The target was a DUF3304 domain-containing protein from Neisseriales.

Target sequence: MRHPSLAPQVLLYLLTLLSLGACESMARPATIGAGARVVNTMSNATIVHASFNGQGMGGGGGEECCVSVPEKWQPGMMATIEWTKDPSPDTNPGGINPPRYNPDGTTTPEVIKWYAIHKANYTQHSITIPVPPYQEVGALVLVFLPCDKVYPLIDTKELGRVLGNLRGREDRYPEIIHRLGASATCQP

Starting binder: SEEEEIINFFLKNMGVDPEEDPEEYDKYVELAIEYAEKVLGMSLITFVRAVKKADEDGEHKEIYEKQARNMKRELDKLYRKYLKEKKKRKQ

Backbone model:
């Protein structure tokens, strides 16, 4: 037995359900998994790790599987890219070179101490930028550029245009910078 | 061999594939052997196995990953120098 006053409560409940359903549907576009990696064009720094919209990838030079990317590009799409940079990959403060490992591949106390100091020198970065248009998701490649700039390559054809036919070339990273139309120097 | 397979996998993660460019691959192996011995104090195969073990169990993973990044950076630099010298000999 239901009260005559139940109709306002049911209507409010239905409106709440419709609102939640609409928000969830609009907030969750179809996505596809893409292989993800870092391309670092900087000569004086390395990338320790990075993320694309909270989805992590290593900076160690290998491809990670996988990062979710919307299957269809839409105007207004944004990416928040975060990364940890090693601004002095060869030395610690004071110009101190890394010590040697044990011959059996284990770390020494000196290596562990050196790394602890080195890790404290890492810098943290974040940027939110428009996602470049893509017609087809090929991969997610974060290209790190001079002056702490980053470009997310996603489109299959753009991946080929920017990264293609550069294997073994001495000008590989300068050419990538040029193909993206980026500055090779930091000018005010 | 198993050693070849492990080294191939390691170098493929650096973007160096013997099926794509065997001359590039052979040179990177040569340079990697020298780097491991002179900089890290171990054979290349020992280092590659240490990286794999650190990745699997997580112990000192960040330290080994850093050294792999440093190796890649140095090998890329040395390979560019090698290509410059090779190009001069052809001119």
């Amino acid at each position: 037995m239901r009260h005559p006053s139940l109709a306002p409560q049911v209507l409010l409940y239905l409106l709440t359900l419709l609102s939640l359903g609409a928000c969830e549907s609009m907030a969750r576009p179809a996505t596809i998994g893409a292989g993800a990696r870092v391309v670092n064009t900087m000569s004086n720094a390395t990338i320790v790790h990075a993320s694309f919209n909270g989805q992590g990838m290593g900076g160690g030079g290998g491809e990670e599987c996988c990062v979710s990317v919307p299957e269809k590009w839409q105007p207004g799409m944004m990416a928040t890219i975060e990364w940890t940079k090693d601004p002095s990959p060869d030395t610690n403060p004071g110009g101190i070179n890394p010590p040697r490992y044990n011959p059996d591949g284990t770390t020494t106390p000196e290596v562990i101490k050196w790394y602890a100091i080195h890790k404290a020198n890492y810098t943290q970065h974040s940027i939110t930028i428009p996602v470049p248009p893509y017609q087809e998701v090929g991969a997610l490649v974060l290209v790190f550029l001079p002056c702490d700039k980053v470009y997310p390559l996603i489109d299959t054809k753009e991946l080929g245009r920017v990264l293609g036919n550069l294997r073994g070339r001495e000008d590989r990273y300068p050419e990538i910078i040029h193909r993206l139309g980026a500055s090779a120097t930091c000018q005010p | 061999s198993e050693e070849e397979e492990i080294i191939n996998f390691f170098l493929k993660n650096m973007g160096v594939d013997p099926e794509e460019d065997p001359e590039e691959y052979d040179k990177y192996v040569e340079l990697a052997i020298e780097y491991a011995e002179k900089v890290l104090g171990m054979s290349l195969i020992t280092f590659v196995r240490a990286v794999k073990k650190a990745d699997e169990d997580g112990e000192h993973k960040e330290i080994y990953e850093k050294q792999a990044r440093n190796m890649k950076r140095e090998l890329d630099k040395l390979y560019r120098k090698y290509l410059k010298e090779k190009k001069k000999r052809k001119q």

All structures and binding effects described here were predicted by computation, and none was measured.

The first mutant, p.Arg73Gln + p.Arg80Lys, altered the binder's fourth helix. Arg73 had formed a salt bridge with target Asp90, touched Pro89 and hydrogen-bonded to the Ser43 backbone, while Arg80 had rested against target Glu170. The pair ranked far worse than the start. No reliable complex emerged, perhaps because glutamine lacked arginine's charge and reach, although the two effects could not be separated.

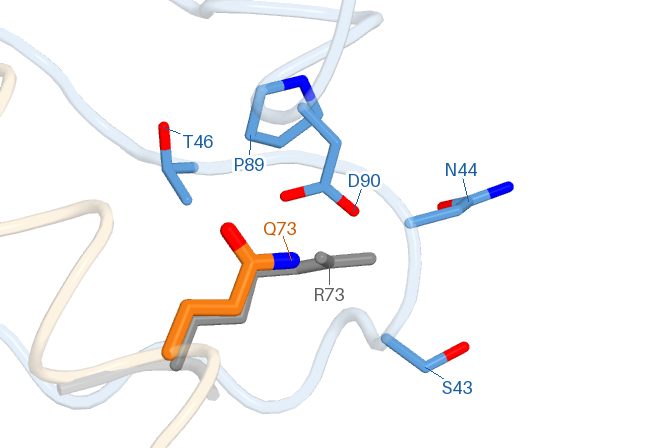
Binder p.Arg73Gln, with the old side chain in gray, the new in orange, and target residues including Ser43, Pro89 and Asp90 in blue. Here and below, any dashes link polar atoms that lie close in one sampled model; the discussion ignores those that don't recur across predictions.

Next, p.Arg80Ala alone shortened the arginine beside target Glu170. The modelled interaction became much weaker. Alanine made no lasting contact, the binder shifted, and its Lys38 and Leu40 lost their backbone hydrogen bonds to target Arg100 and Tyr101. In this sequence, Arg80 apparently helped maintain the binder's orientation.

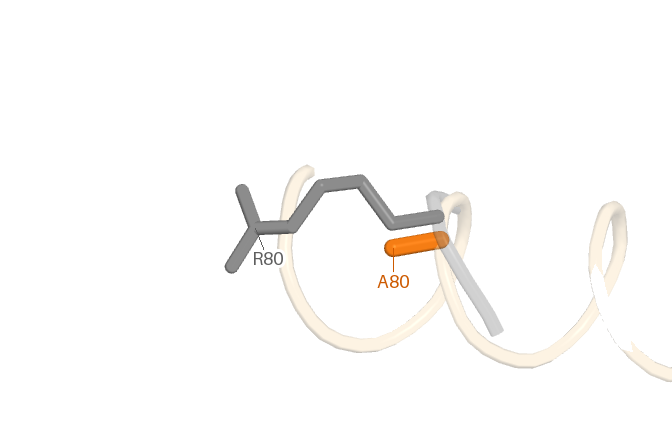
Binder p.Arg80Ala, with the old binder superimposed on the new pose and no target residue near enough to draw.

In p.Arg69Glu + p.Leu83Phe, also in helix 4, the original arginine had lain against target Val48, Gly59 and Gly60, and the leucine against target Gly168 and Arg169. The mutations were predicted to impair binding. The binder docked differently, with neither new residue steadily engaged. Either the reversed charge or the bulkier ring could have been responsible.

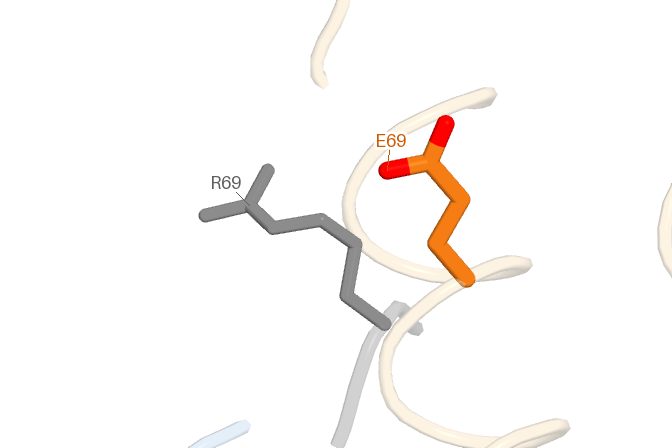
Binder p.Arg69Glu, with the old binder overlaid on the new pose and no target residue within drawing range.

The mutation p.Glu62Arg replaced a helix 4 glutamate that had leaned on and hydrogen-bonded to target Tyr115 and paired with Lys119. It was expected to reduce affinity sharply. The binder could not be placed with confidence, plausibly because attraction to the target lysine had become repulsion.

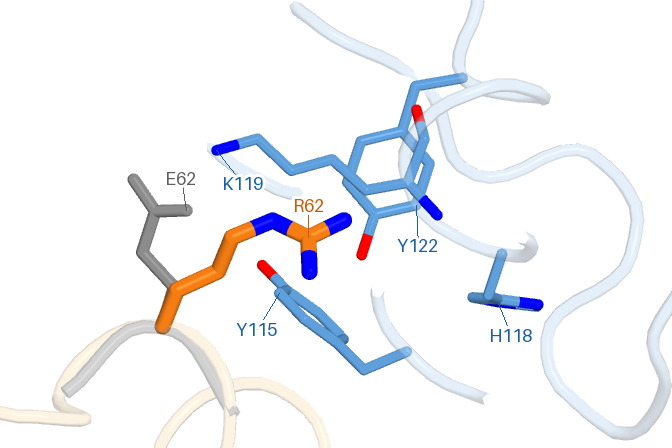
Binder p.Glu62Arg, laid onto the earlier pose beside target Tyr115, His118 and Lys119.

With p.Gly41Phe, a ring entered a binder loop where glycine had only grazed target Arg100, Asn102 and Pro103. The predicted effect was strongly negative, and no dependable docking was found. Glycine permits tight turns and close approaches, either of which phenylalanine may have prevented.

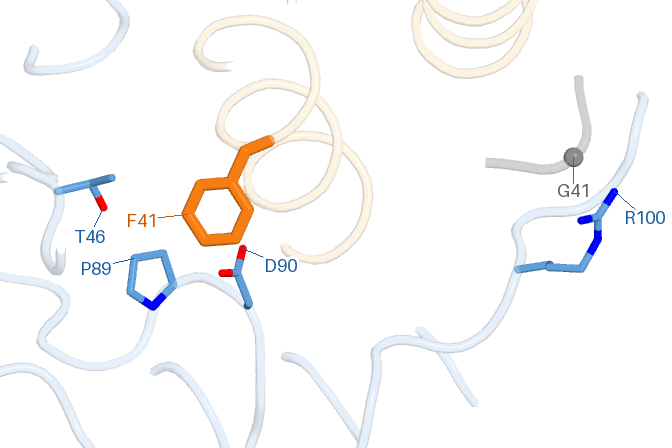
Binder p.Gly41Phe, laid onto the earlier pose with target Thr46, Pro89, Asp90 and Arg100.

The mutation p.Asp76Ala removed a helix 4 carboxylate that had hydrogen-bonded to target Tyr173. It was predicted to improve binding, and this mutant replaced the start as the working design. Ala76 had no persistent partner, and binder Lys66 and Lys72 lost hydrogen bonds to target His118 and Tyr173. However, binder Asp21, Ala50 and Ile63 gained contacts with target Arg167, Gly105 and Tyr101, respectively. Alanine's preference for helices, or relief from the cost of partly burying a charge, may have outweighed the lost bonds.

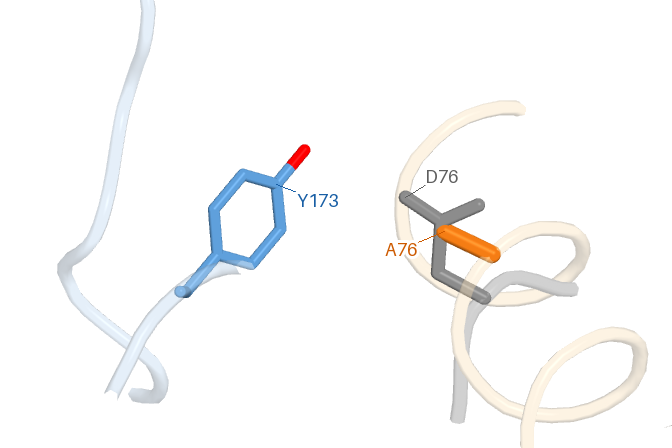
Binder p.Asp76Ala beside target Tyr173.

On that background, p.Glu24Gln neutralized a helix 2 residue that had formed a salt bridge with target Arg172. The mutant ranked far worse and gave no trustworthy complex. Because glutamine is close to glutamate in size, the result suggested that the negative charge mattered.

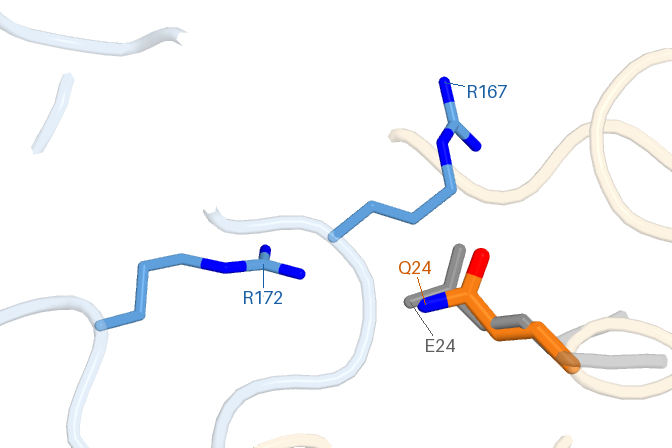
Binder p.Glu24Gln, placed on the earlier pose with target Arg167 and Arg172.

The mutation p.Ile63Phe enlarged a helix 4 residue nestled among target Tyr101, Thr107, Ile112 and Tyr115. Predicted binding was severely impaired, and the binder's placement became uncertain. This largely hydrophobic pocket probably suited a compact, branched side chain better than a broad, rigid ring.

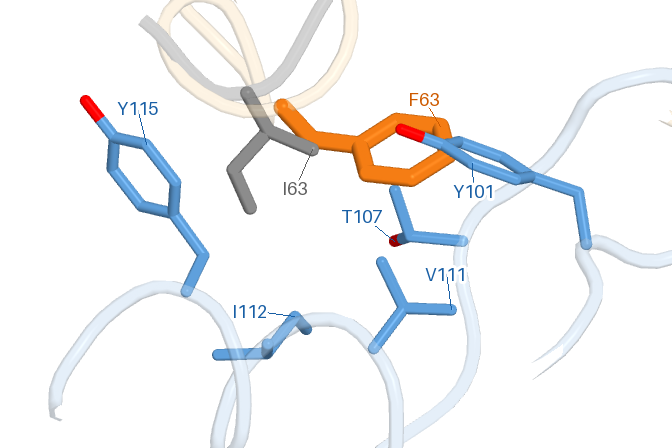
Binder p.Ile63Phe, placed on the earlier pose among target Tyr101, Thr107, Ile112 and Tyr115.

In p.Glu20Arg + p.Ala50Ser, the loop glutamate had brushed target Arg167, and the helix 3 alanine had sat against target Gly105. The combination was expected to reduce affinity greatly. No convincing bound arrangement remained. Repulsion between arginines was one possible cause, and a hydroxyl in a snug contact was another.

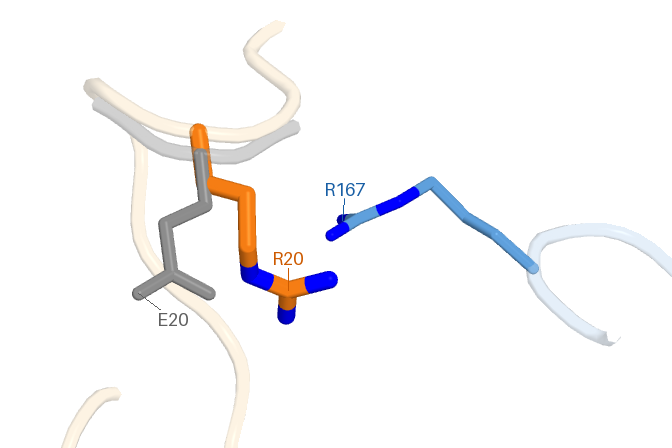
Binder p.Glu20Arg, superimposed on the earlier pose near target Arg167.

The mutation p.Arg80Ala was then made in the design carrying Ala76, where Arg80 still touched target Glu170. It ranked better and joined the working design. Alanine kept the Glu170 contact, so the contacts alone did not explain the gain. Its opposite effects in the two backgrounds suggested coupling along the helix: Arg80 may have been useful only while it balanced Asp76, one turn away.

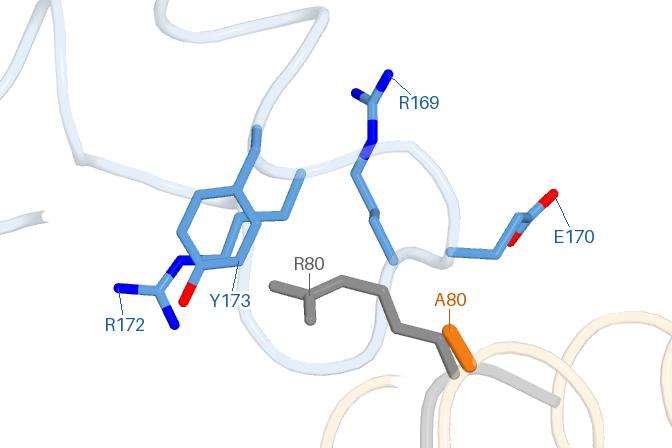
Binder p.Arg80Ala with target Arg169, Glu170, Arg172 and Tyr173.

The mutation p.Lys66His exchanged a helix 4 lysine that had formed a salt bridge with target Asp86, hydrogen-bonded to the Pro89 backbone and touched Tyr115 and His118. The modelled interaction grew stronger, and the change was kept. Histidine gave up the salt bridge but preserved the other contacts, while touching target Trp114 and hydrogen-bonding to His118. Its polar ring plausibly suited these aromatic surroundings. Elsewhere, binder Asp21 took over salt bridging to target Arg167, binder Asn70 settled against target Pro89, and binder Glu37 lost its backbone bond to target Arg100.

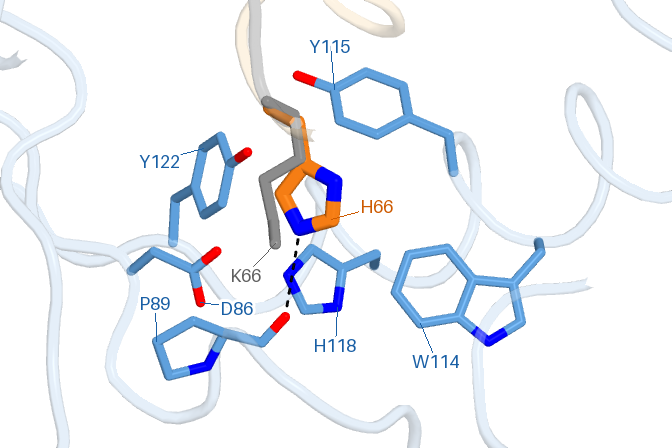
Binder p.Lys66His among target Asp86, Pro89, Trp114, Tyr115 and His118.

In p.Tyr64Leu, the original helix 4 tyrosine had lain against target Tyr101 and Thr107 and hydrogen-bonded to the backbones of Gly105 and Thr107. The predicted effect was negative. Leucine retained only the Tyr101 contact, while binder Ala50 and Leu83 lost touch with target Gly105 and Arg169. Hydrophobicity alone seemed insufficient without tyrosine's reach and hydroxyl.

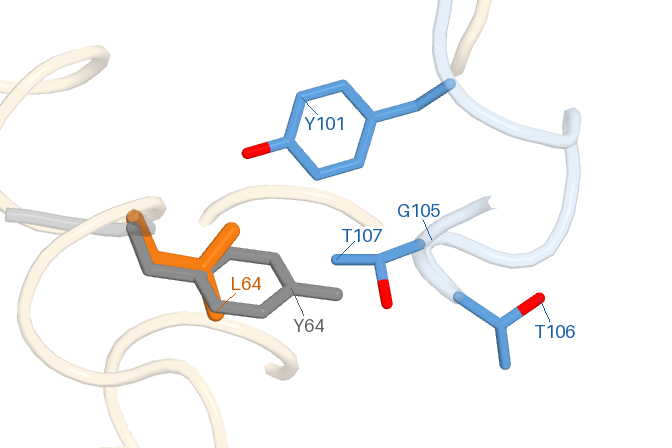
Binder p.Tyr64Leu with target Tyr101, Gly105 and Thr107.

The mutant p.Glu62Phe + p.Lys87Asn changed both ends of helix 4. Glu62 had contacted target Tyr115 and paired with Lys119, and Lys87 had paired with target Glu170. It ranked far worse. Phenylalanine rested on Tyr115 and Lys119, but asparagine found no steady partner. Elsewhere, binder Asp21 released target Arg167, binder Glu24 switched from target Arg172 to Arg167, and binder Lys84 paired with target Glu170. Losing the original charge pairs probably hurt, consistent with p.Glu62Arg, although neither mutation was tested alone.

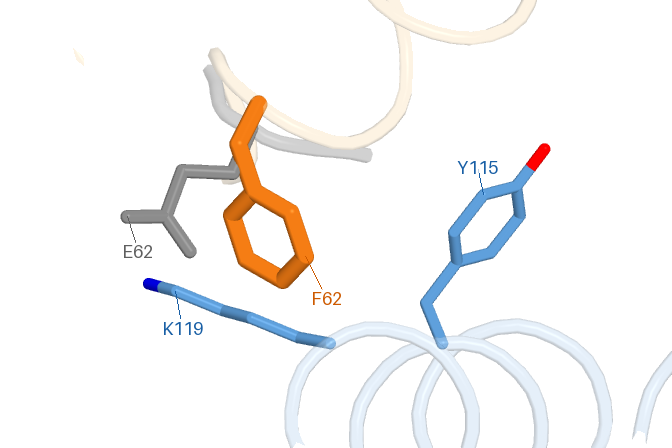
Binder p.Glu62Phe beside target Tyr115 and Lys119.

The mutation p.Lys84Ser shortened a helix 4 residue lying against target Glu170. Predicted binding was essentially unchanged, and the working design kept lysine. Serine maintained the contact, suggesting that neither length nor charge was essential there.

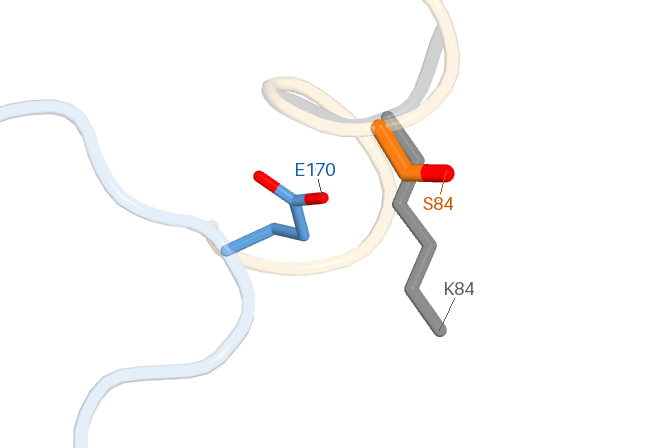
Binder p.Lys84Ser beside target Glu170.

In helix 1, p.Lys12Thr replaced a lysine that had only skimmed target Gly62 and Glu63. The mutant ranked about the same and was not carried forward. Threonine made no sustained contact, and there was presumably little to lose at this peripheral site.

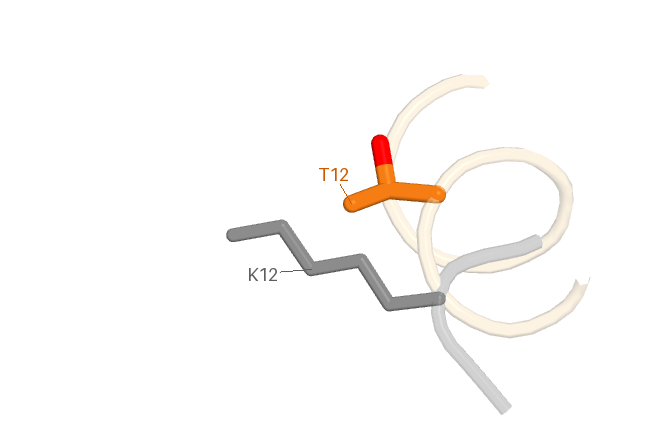
Binder p.Lys12Thr, with no target residue close enough to show.

The mutant p.Leu11Lys + p.Gln67Ala changed a helix 1 leucine with no regular target partner and a helix 4 glutamine that had pressed against target Tyr101. It was expected to enhance affinity and became the working design. Lys11 lightly touched target Gly62 and Glu63, Ala67 just reached Tyr101, and binder Glu37 regained its backbone bond to target Arg100. Lysine may have added attraction to Glu63, or alanine may have eased crowding, but their contributions were not isolated.

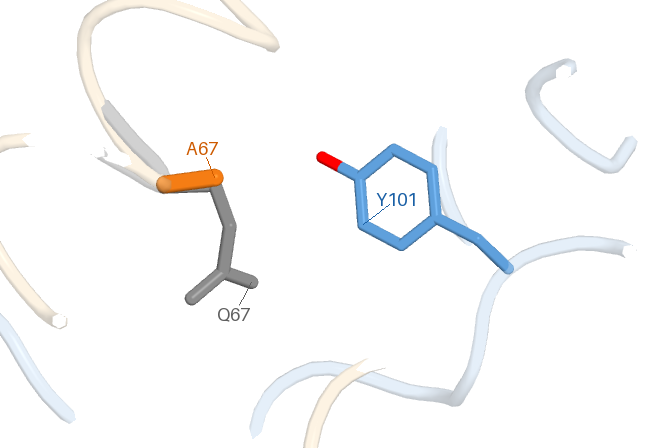
Binder p.Gln67Ala beside target Tyr101.

The mutation p.Lys38Glu reversed the charge of a helix 2 residue whose backbone had hydrogen-bonded to target Arg100. The predicted effect was roughly neutral, so lysine stayed. Glutamate made the same bond, probably because a main-chain interaction depended little on the side chain.

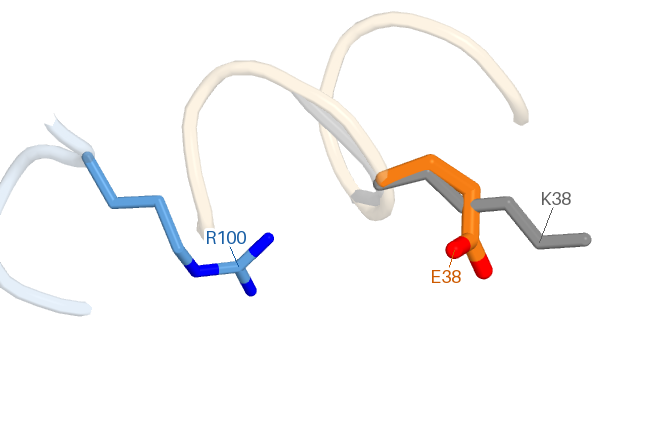
Binder p.Lys38Glu beside target Arg100.

The best design overall carried p.Leu11Lys + p.Lys66His + p.Gln67Ala + p.Asp76Ala + p.Arg80Ala. It ranked far better than the start, and its interface was predicted with confidence.

Final binder: SEEEEIINFFKKNMGVDPEEDPEEYDKYVELAIEYAEKVLGMSLITFVRAVKKADEDGEHKEIYEHAARNMKRELAKLYAKYLKEKKKRKQ

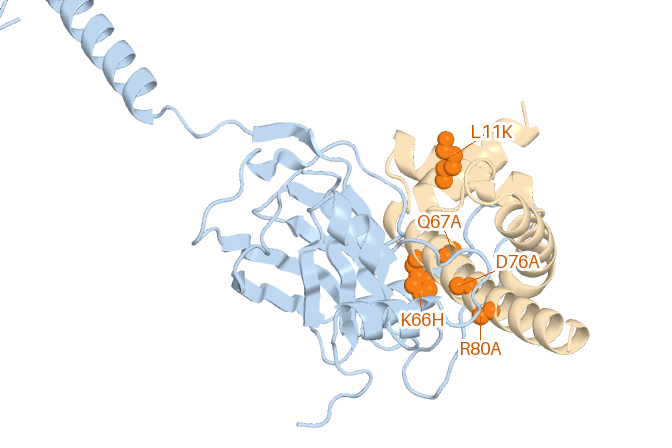
The final complex, with the target in pale blue, the binder in pale orange and side chains differing from the start as orange spheres.

Taken together, the predictions favored an interface built around binder helix 4: a branched hydrophobic residue at 63 between target Tyr101, Ile112 and Tyr115, tyrosine at 64 to reach the target's loop backbone, and histidine at 66 beside target Trp114 and His118. They also favored acidic residues at binder positions 24 and 62, facing target Arg172 and Lys119. Alanine was preferred at 76, and at 80 only once Asp76 was gone. Support for binder Arg69, Arg73, Leu83 and Lys87, and for Lys11 with Ala67, came only from paired mutations, while positions 12, 38 and 84 tolerated the substitutions tried. The predictions argued against placing a bulky ring at 41 or 63, trading Tyr64 for a purely hydrophobic side chain, or removing the negative charge at 24 or 62.